Biochemist: The target is the lysozyme inhibitor LprI N-terminal domain-containing protein from Acinetobacter.

Target sequence: MLFLSISHAGNINNFRENYVNLSDAYFKSLDDQIQFEYGLKGKEKSNLEQLEAKQKECLVEKSKMNLHQLIIDRYSAYQRYMQDTDEIIQTKNEFKLNQNTAQEHYLALKNELKKTQFSC

Starting nanobody: QLQLVESGGGLVQAGGSMRLSCAASGTEYANVMGWHRQAPGKQRELVARIFNGVPYYDDSVKGRFTISRDNTKNTVYLQMNSLKVEDTAVYYCAAYVLRDGTPPGSFDYYWGQGTQVTVSS

Modelled complex:
């Protein structure tokens, strides 16, 4: 008996729950970035604020990658979930291309920020 | 480019209802639309947003406000019920165009000019 499958299999609407949670995390990271940038409006960023801005970017990319990976891994469930909305949806291949670009940027930011107080 | 045109603000008595509308026009598709508000002397705060049909609400408005979107008109709505004096603010429509495949800062955000909502006791 695998404990992982039992605890997660109890979420019969697993895709919907995961999609909502990852979407919320993604938009919280965007909200954090926007609030940080608006706190600095009209000012040049200090060197530390430039690093903090890059950390906010990094966390946005990380959360976006997590959401997109769920959509890629469960694309048929995503299509069924979205069929009752009027939303325009991207193809699986479009999500894969966007995921690759996000990953390249995330890894570049992570490497730039390592050994700073703003690692991600 | 994306332009946001708000309508529906005004004066209302506490306990009343009001519906805000925000139409987006331009060459871009807004992946996220929503509403923020700013009372005098306070920071602009998120009220509600909607992404891929999934709404999110600040706790202060949950159960009283409903966000919805008509993608055929590229328009977002905020139905505000059971209004309180504390809801008095300038309400700003916001739209986020997510630039999938671009580096960070990889969304553009757009704001409307704001509409005053005043709730009198």
């Amino acid at each position: 008996m695998l404990f992982l499958s039992i605890s997660h299999a109890g979420n019969i609407n697993n895709f919907r729950e995961n999609y909502v949670n990852l979407s919320d995390a993604y938009f919280k990271s965007l909200d954090d970035q926007i609030q940080f940038e608006y706190g600095l409006k009209g000012k040049e960023k200090s060197n530390l604020e430039q690093l903090e801005a890059k950390q906010k970017e990094c966390l946005v990319e990380k959360s976006k990658m997590n959401l997109h990976q769920l959509i890629i891994d469960r694309y048929s469930a995503y299509q069924r979930y979205m069929q009752d909305t009027d939303e325009i949806i991207q193809t699986k291949n479009e999500f894969k291309l966007n995921q690759n670009t996000a990953q390249e940027h995330y890894l570049a930011l992570k490497n730039e920020l390592k050994k700073t107080q703003f690692s991600c | 480019q994306l332009q946001l045109v708000e309508s529906g603000g005004g004066l209302v008595q506490a306990g009343g209802s009001m519906r805000l509308s925000c139409a987006a026009s331009g060459t871009e598709y807004a992946n996220v639309m929503g509403w923020h508000r700013q009372a005098p002397g306070k920071q602009r705060e998120l009220v509600a947003r909607i992404f891929n049909g999934v709404p999110y609400y600040d706790d202060s408005v949950k159960g009283r406000f409903t966000i919805s979107r008509d993608n055929t008109k590229n328009t977002v709505y905020l139905q505000m019920n059971s209004l309180k004096v504390e809801d008095t603010a300038v309400y700003y429509c916001a739209a986020y165009v997510l630039r999938d495949g671009t580096p960070p800062g990889s969304f553009d955000y757009y704001w409307g000019q704001g509409t005053q909502v005043t709730v009198s006791s």

Structural biologist: Every structure and outcome here is a computed prediction, untested by experiment.

Biochemist: Numbering sequentially along the chain, the first nanobody mutant has V32I in CDR1, with D100S and P103R in CDR3. How does it fare?

Structural biologist: It comes out behind the starting design in the prediction. The substitutions enlarge a branched side chain, remove a negative charge and exchange a rigid proline for a positive arginine. Neither design is placed reliably on the target, so contacts cannot explain the loss.

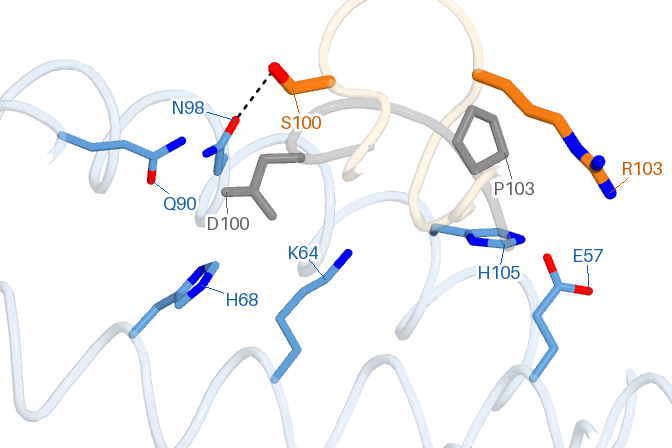
D100S and P103R, with old side chains gray, new ones orange and target residues, including Glu57, Lys64 and His68, blue. These views use one predicted model apiece and draw its polar contacts as dashes; only those that persist from model to model count as bonds in the text.

Biochemist: What about F107T alone, in CDR3?

Structural biologist: The prediction is essentially unchanged. A large aromatic ring gives way to a small polar group, but the binding position stays uncertain, and the starting design remains the incumbent.

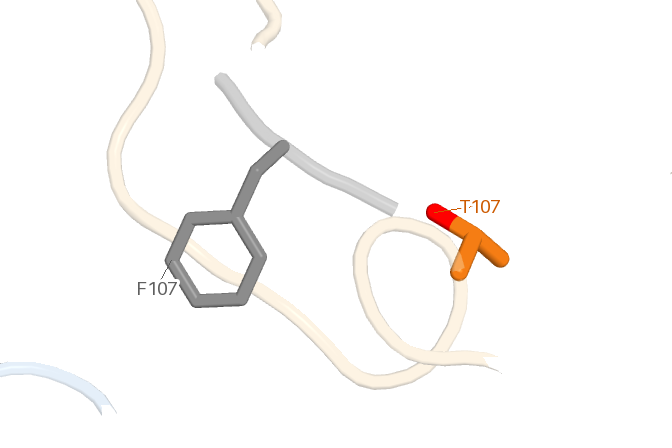
F107T, with the old binder overlaid on the new pose and no target residue near enough to draw.

Biochemist: And V32A, F51Y and Y96R, one in each CDR?

Structural biologist: That combination is computed to be unfavorable. It trims a hydrophobic side chain in CDR1, adds a hydroxyl in CDR2 and swaps a ring for a positive charge in CDR3. With no dependable complex, I cannot say which does the harm.

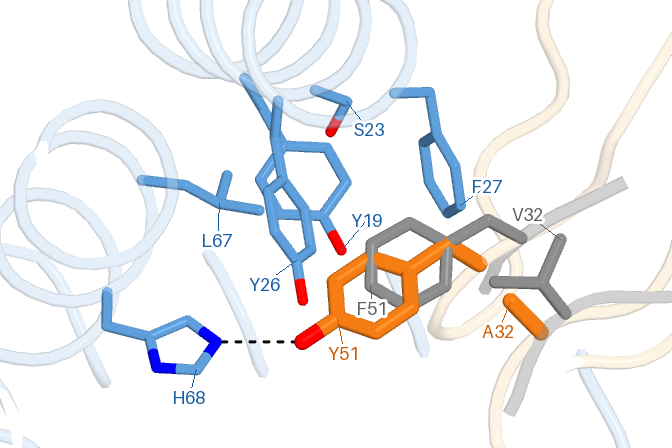
F51Y and V32A, shown with target residues including Tyr19, Ser23, Tyr26 and Phe27.

Biochemist: Suppose Y96R comes with Y29F in CDR1 and Y56V in CDR2 instead?

Structural biologist: This mutant is predicted to bind more weakly than the incumbent. Each substitution removes a tyrosine hydroxyl, and only position 29 keeps its ring. Y96R recurs, but never alone, and the docking is too uncertain to blame it.

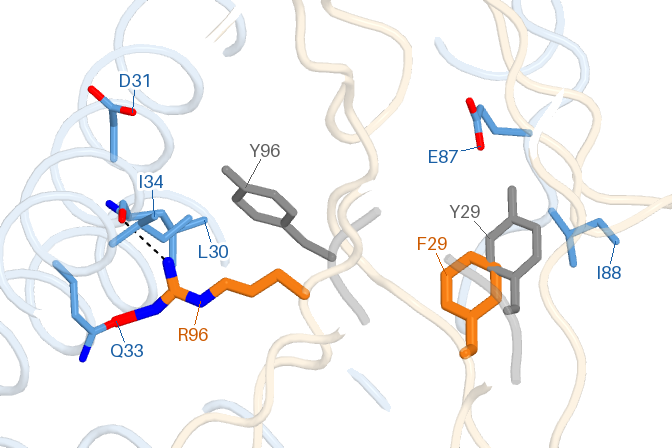
Y96R and Y29F, with target residues including Leu30, Asp31, Ile34 and Glu87.

Biochemist: How do R49D and N52I in CDR2 do alongside Y96M?

Structural biologist: Together they come out behind in the prediction. The nanobody has a charge reversed at 49, an amide turned hydrophobic at 52 and a ring replaced by a flexible chain at 96. No trustworthy interface emerges to separate their effects.

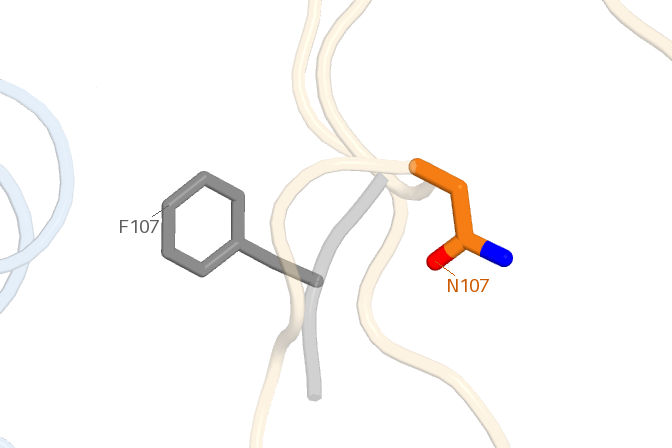
F107N, with the old binder overlaid on the new pose and no target residue in drawing range.

Biochemist: Just before that combination comes the single substitution F107N, also on the starting design. What does it do?

Structural biologist: It is computed to be about neutral. Asparagine, like threonine, puts a small polar group in place of the ring without settling the nanobody anywhere. Neither F107N nor the R49D, N52I and Y96M combination is carried forward.

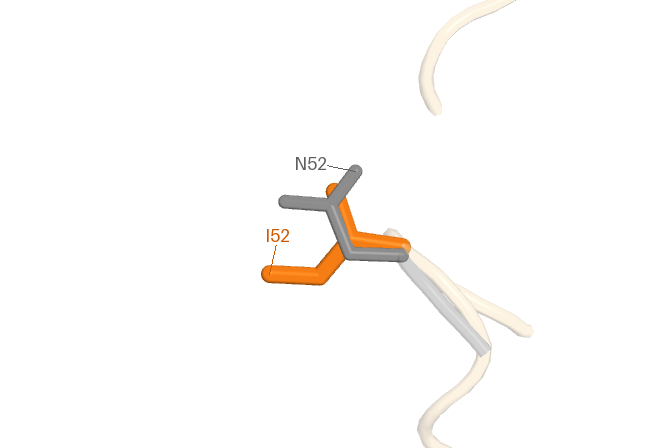
N52I, with the old binder overlaid on the new pose and no target residue close enough to show.

Biochemist: What happens with P103T by itself?

Structural biologist: It finishes roughly level with the incumbent in the prediction. Threonine should loosen the CDR3 backbone and offers a hydroxyl, but no definite binding arrangement follows.

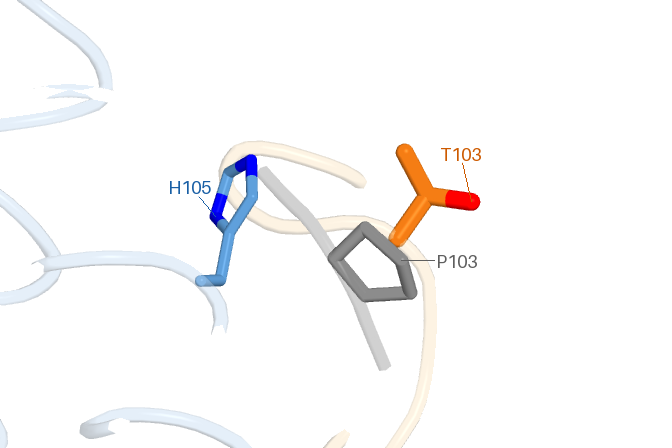
P103T, shown with target His105.

Biochemist: And Y56R?

Structural biologist: Predicted binding hardly moves. CDR2 trades an aromatic ring for a long, positively charged side chain, and where the nanobody sits is still unresolved.

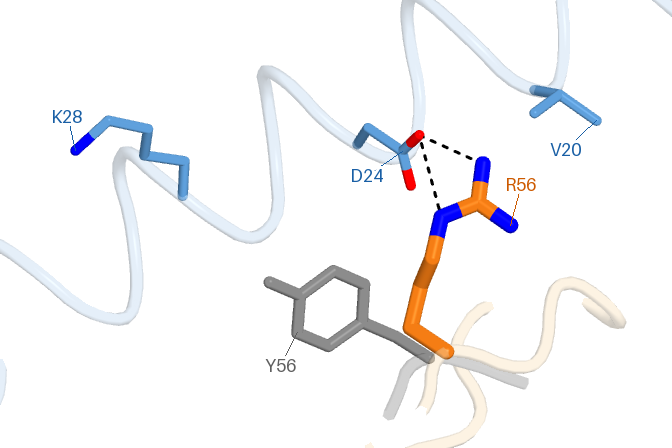
Y56R, with target Val20, Asp24 and Lys28.

Biochemist: The next mutant changes CDR3 with L98W, P103F and P104G. What is the result?

Structural biologist: The set is computed to make little difference, although it adds bulky rings and removes neighboring prolines that restrain the loop. Opposing effects could be canceling, but there are no reliable contacts to judge from.

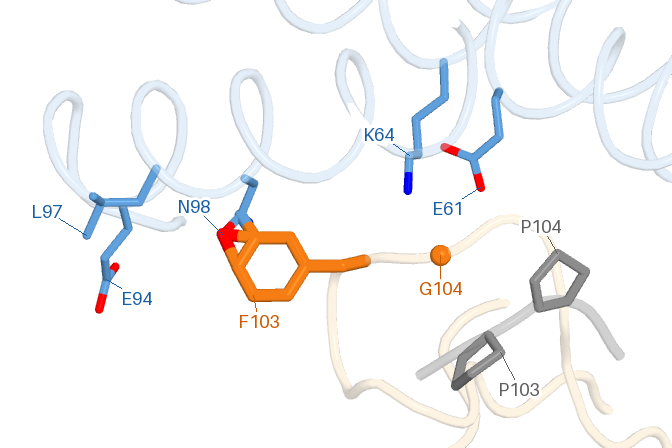
P103F and P104G, with the old binder overlaid on the new pose and target residues including Glu61, Lys64 and Leu97.

Biochemist: What does Y56T do?

Structural biologist: It roughly ties with the incumbent in the prediction. Threonine keeps a hydroxyl on a much shorter side chain, and the placement remains doubtful.

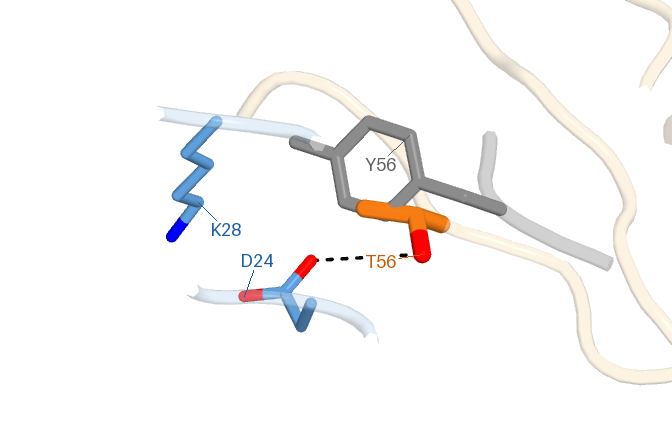
Y56T, with target Asp24 and Lys28.

Biochemist: And G53R, also in CDR2?

Structural biologist: There is no appreciable change in predicted binding. Arginine adds bulk and charge where glycine allows backbone freedom, yet I cannot assign it a partner. The incumbent is still the starting design.

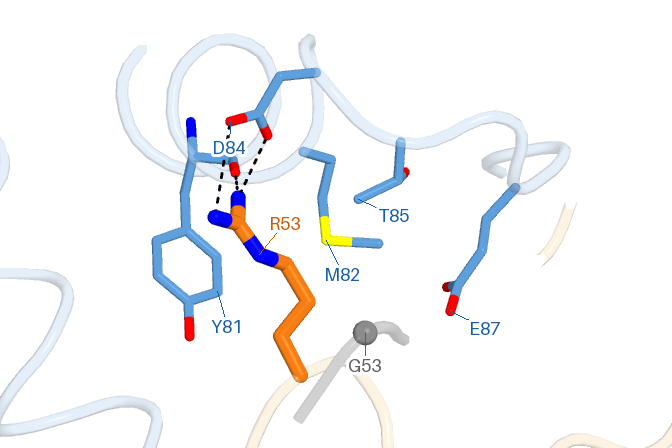
G53R, with target residues including Tyr81, Asp84 and Glu87.

Biochemist: What about L98F alone, in CDR3?

Structural biologist: This mutant is predicted to bind more tightly and becomes the incumbent. With Leu98 the nanobody has no well-defined position; now it has one, with its Phe98 resting against Phe27 on a target helix. A flat aromatic ring plausibly fits that surface better than branched leucine. The earlier tryptophan is aromatic too, but it may be too large, or masked by the proline substitutions that accompany it.

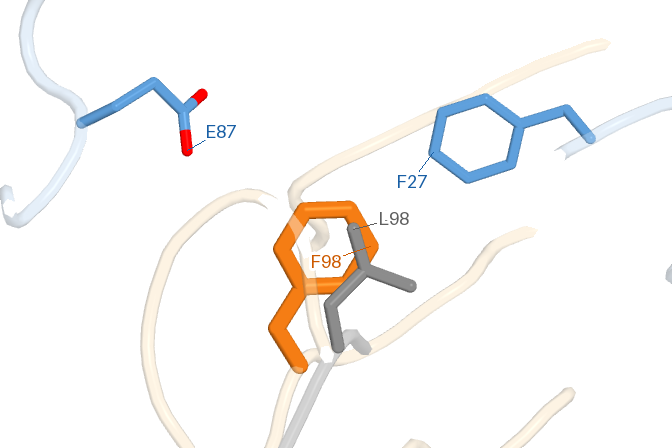
L98F, with the old binder overlaid on the new pose and target Phe27 and Glu87.

Biochemist: With Phe98 carried forward, how does Y56Q fare?

Structural biologist: It is computed to be strongly unfavorable. In the incumbent, binder Tyr56 lies against target Asp24, and with glutamine the whole complex becomes uncertain. The broad ring may supply support that a flexible amide cannot. Arginine and threonine here probably look neutral because the starting design has no settled interface to lose.

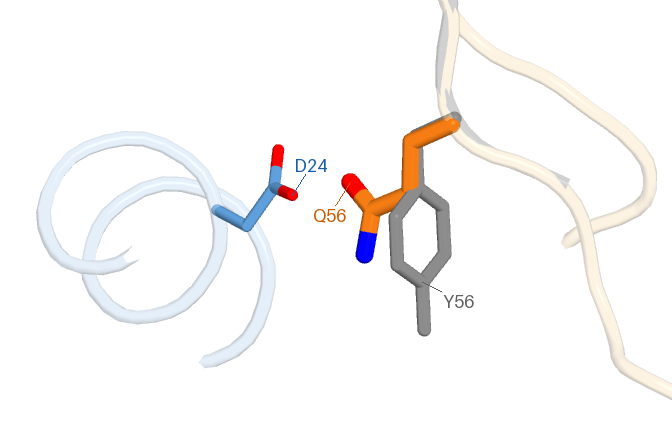
Y56Q, with the mutant overlaid on the earlier design's pose and target Asp24.

Biochemist: And P103L on the same incumbent?

Structural biologist: That falls far behind in the prediction. Binder Pro103 nestles against target Leu67, Ile71 and Phe95, while its backbone hydrogen bonds to target Gln90. With leucine, the nanobody no longer docks convincingly. Since leucine is also hydrophobic, I infer that proline's compact shape or backbone restraint matters. The earlier replacements, all made without Phe98, have no established fit to disturb.

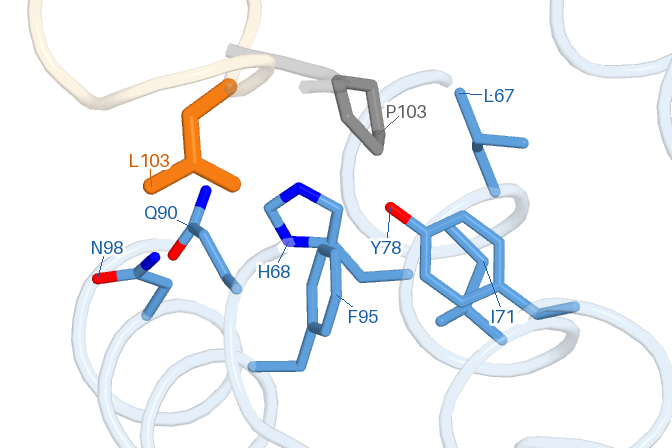
P103L, with the mutant overlaid on the earlier design's pose and target residues including Leu67, Ile71, Gln90 and Phe95.

Biochemist: What about N52R and V54L in CDR2, together with F107Y?

Structural biologist: They are predicted to make binding much tighter, and all three join Phe98 in the new incumbent. Binder Asn52 simply rests against Thr85 and Glu87 in a target loop. Arg52 forms a salt bridge with that glutamate, hydrogen bonds to that threonine and to the backbone of target Tyr81, and lies against target Met82. Its length and positive, hydrogen-donating tip seem well suited to this cluster of oxygens.

The other substitutions keep their partners: binder Leu54 touches target Val20 as valine does, and binder Tyr107 covers target Leu30 and Ile34 as phenylalanine does. Elsewhere, binder Tyr29, Phe51 and Phe98 gain packing against target Glu87, Tyr19 and Tyr26, respectively. Binder Tyr96 leaves target Phe27, and hydrogen bonds disappear between binder Arg49 and the backbone of target Asp24, and between the backbone of binder Asp100 and target Gln90. Arg52 is a tempting explanation, but no mutant isolates it, so the credit belongs to the set.

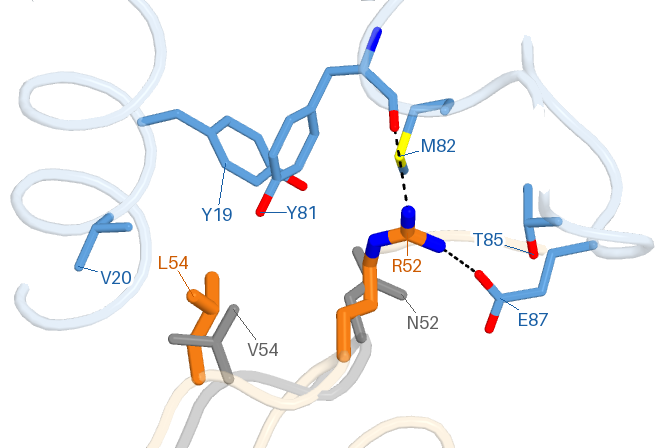
N52R and V54L, with target residues including Val20, Tyr81, Met82, Thr85 and Glu87.

Biochemist: From there, what does Y107T do?

Structural biologist: It is predicted to bind far more weakly, so Tyr107 stays. Threonine gains a hydrogen bond to target Tyr26 but gives up the packing against target Leu30 and Ile34. Binder Asn31 and Arg52 lose their hydrogen bonds to target Glu87 and Thr85, respectively, and binder Phe51 leaves target Ser23. New contacts do not compensate: binder Arg52 packs against target Glu87, binder Pro103 meets target Leu67, and the backbone of binder Thr102 hydrogen bonds to target Tyr78. The hydrophobic helix face probably needs a large ring to cover it, a need that would not show when threonine or asparagine is tried in the poorly placed starting design.

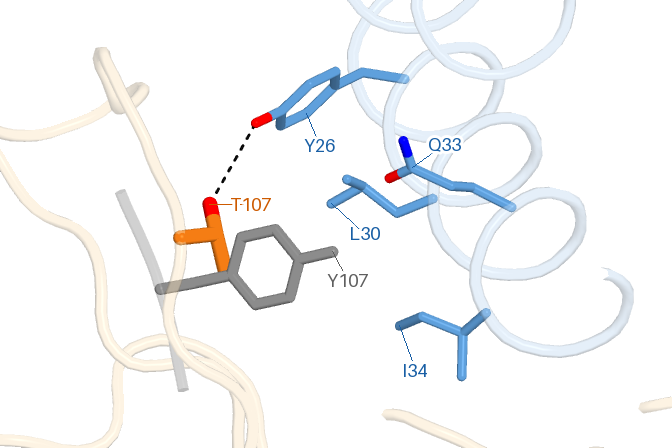
Y107T, with target Tyr26, Leu30, Gln33 and Ile34.

Biochemist: Which design is best overall?

Structural biologist: The one carrying N52R, V54L, L98F and F107Y comes out far ahead of the start in the prediction, with a confidently modelled interface.

Final nanobody: QLQLVESGGGLVQAGGSMRLSCAASGTEYANVMGWHRQAPGKQRELVARIFRGLPYYDDSVKGRFTISRDNTKNTVYLQMNSLKVEDTAVYYCAAYVFRDGTPPGSYDYYWGQGTQVTVSS

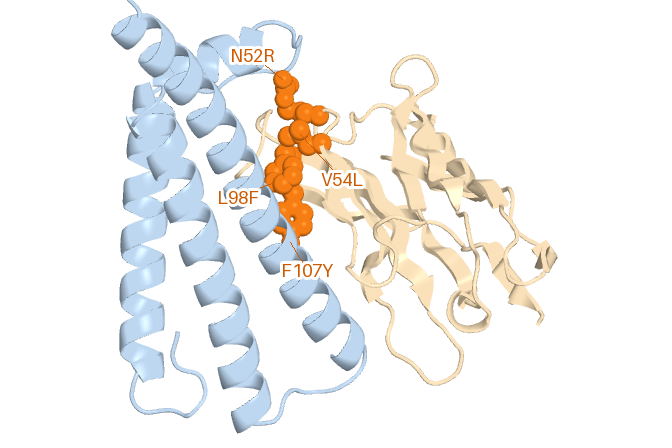
The whole final complex, with the target pale blue, the binder pale orange and side chains that differ from the start as orange spheres.

Biochemist: So what does this target want from a binder?

Structural biologist: The predictions favor aromatic side chains along the target's helical stretch of Tyr26, Phe27, Leu30 and Ile34. Single substitutions support phenylalanine at binder position 98 and a ring at 107, where the best design has tyrosine. They also support keeping binder Tyr56, against target Asp24, and binder Pro103, which in the final complex lies against target Phe27. At the target loop around Thr85 and Glu87, the predictions favor a long, positive hydrogen bond donor, binder Arg52, though only as part of a set with hydrophobic Leu54 and aromatic Tyr107.

Other preferences rest mainly on the modelled contacts. Binder Arg49 forms salt bridges with target Asp24 and Asp31, suggesting that a positive charge belongs there. Binder Phe51 spans target Tyr19, Ser23 and Phe27, while binder Tyr96 combines packing against target Leu30 and Ile34 with hydrogen bonding to target Asp31. Binder Pro104 fits among target Tyr26, Lys64, Leu67 and His68.

Once this interface is established, the predictions argue against replacing the binder's rings at 56 or 107 with smaller polar groups, even for a new hydrogen bond, and against treating leucine as a stand-in for Pro103.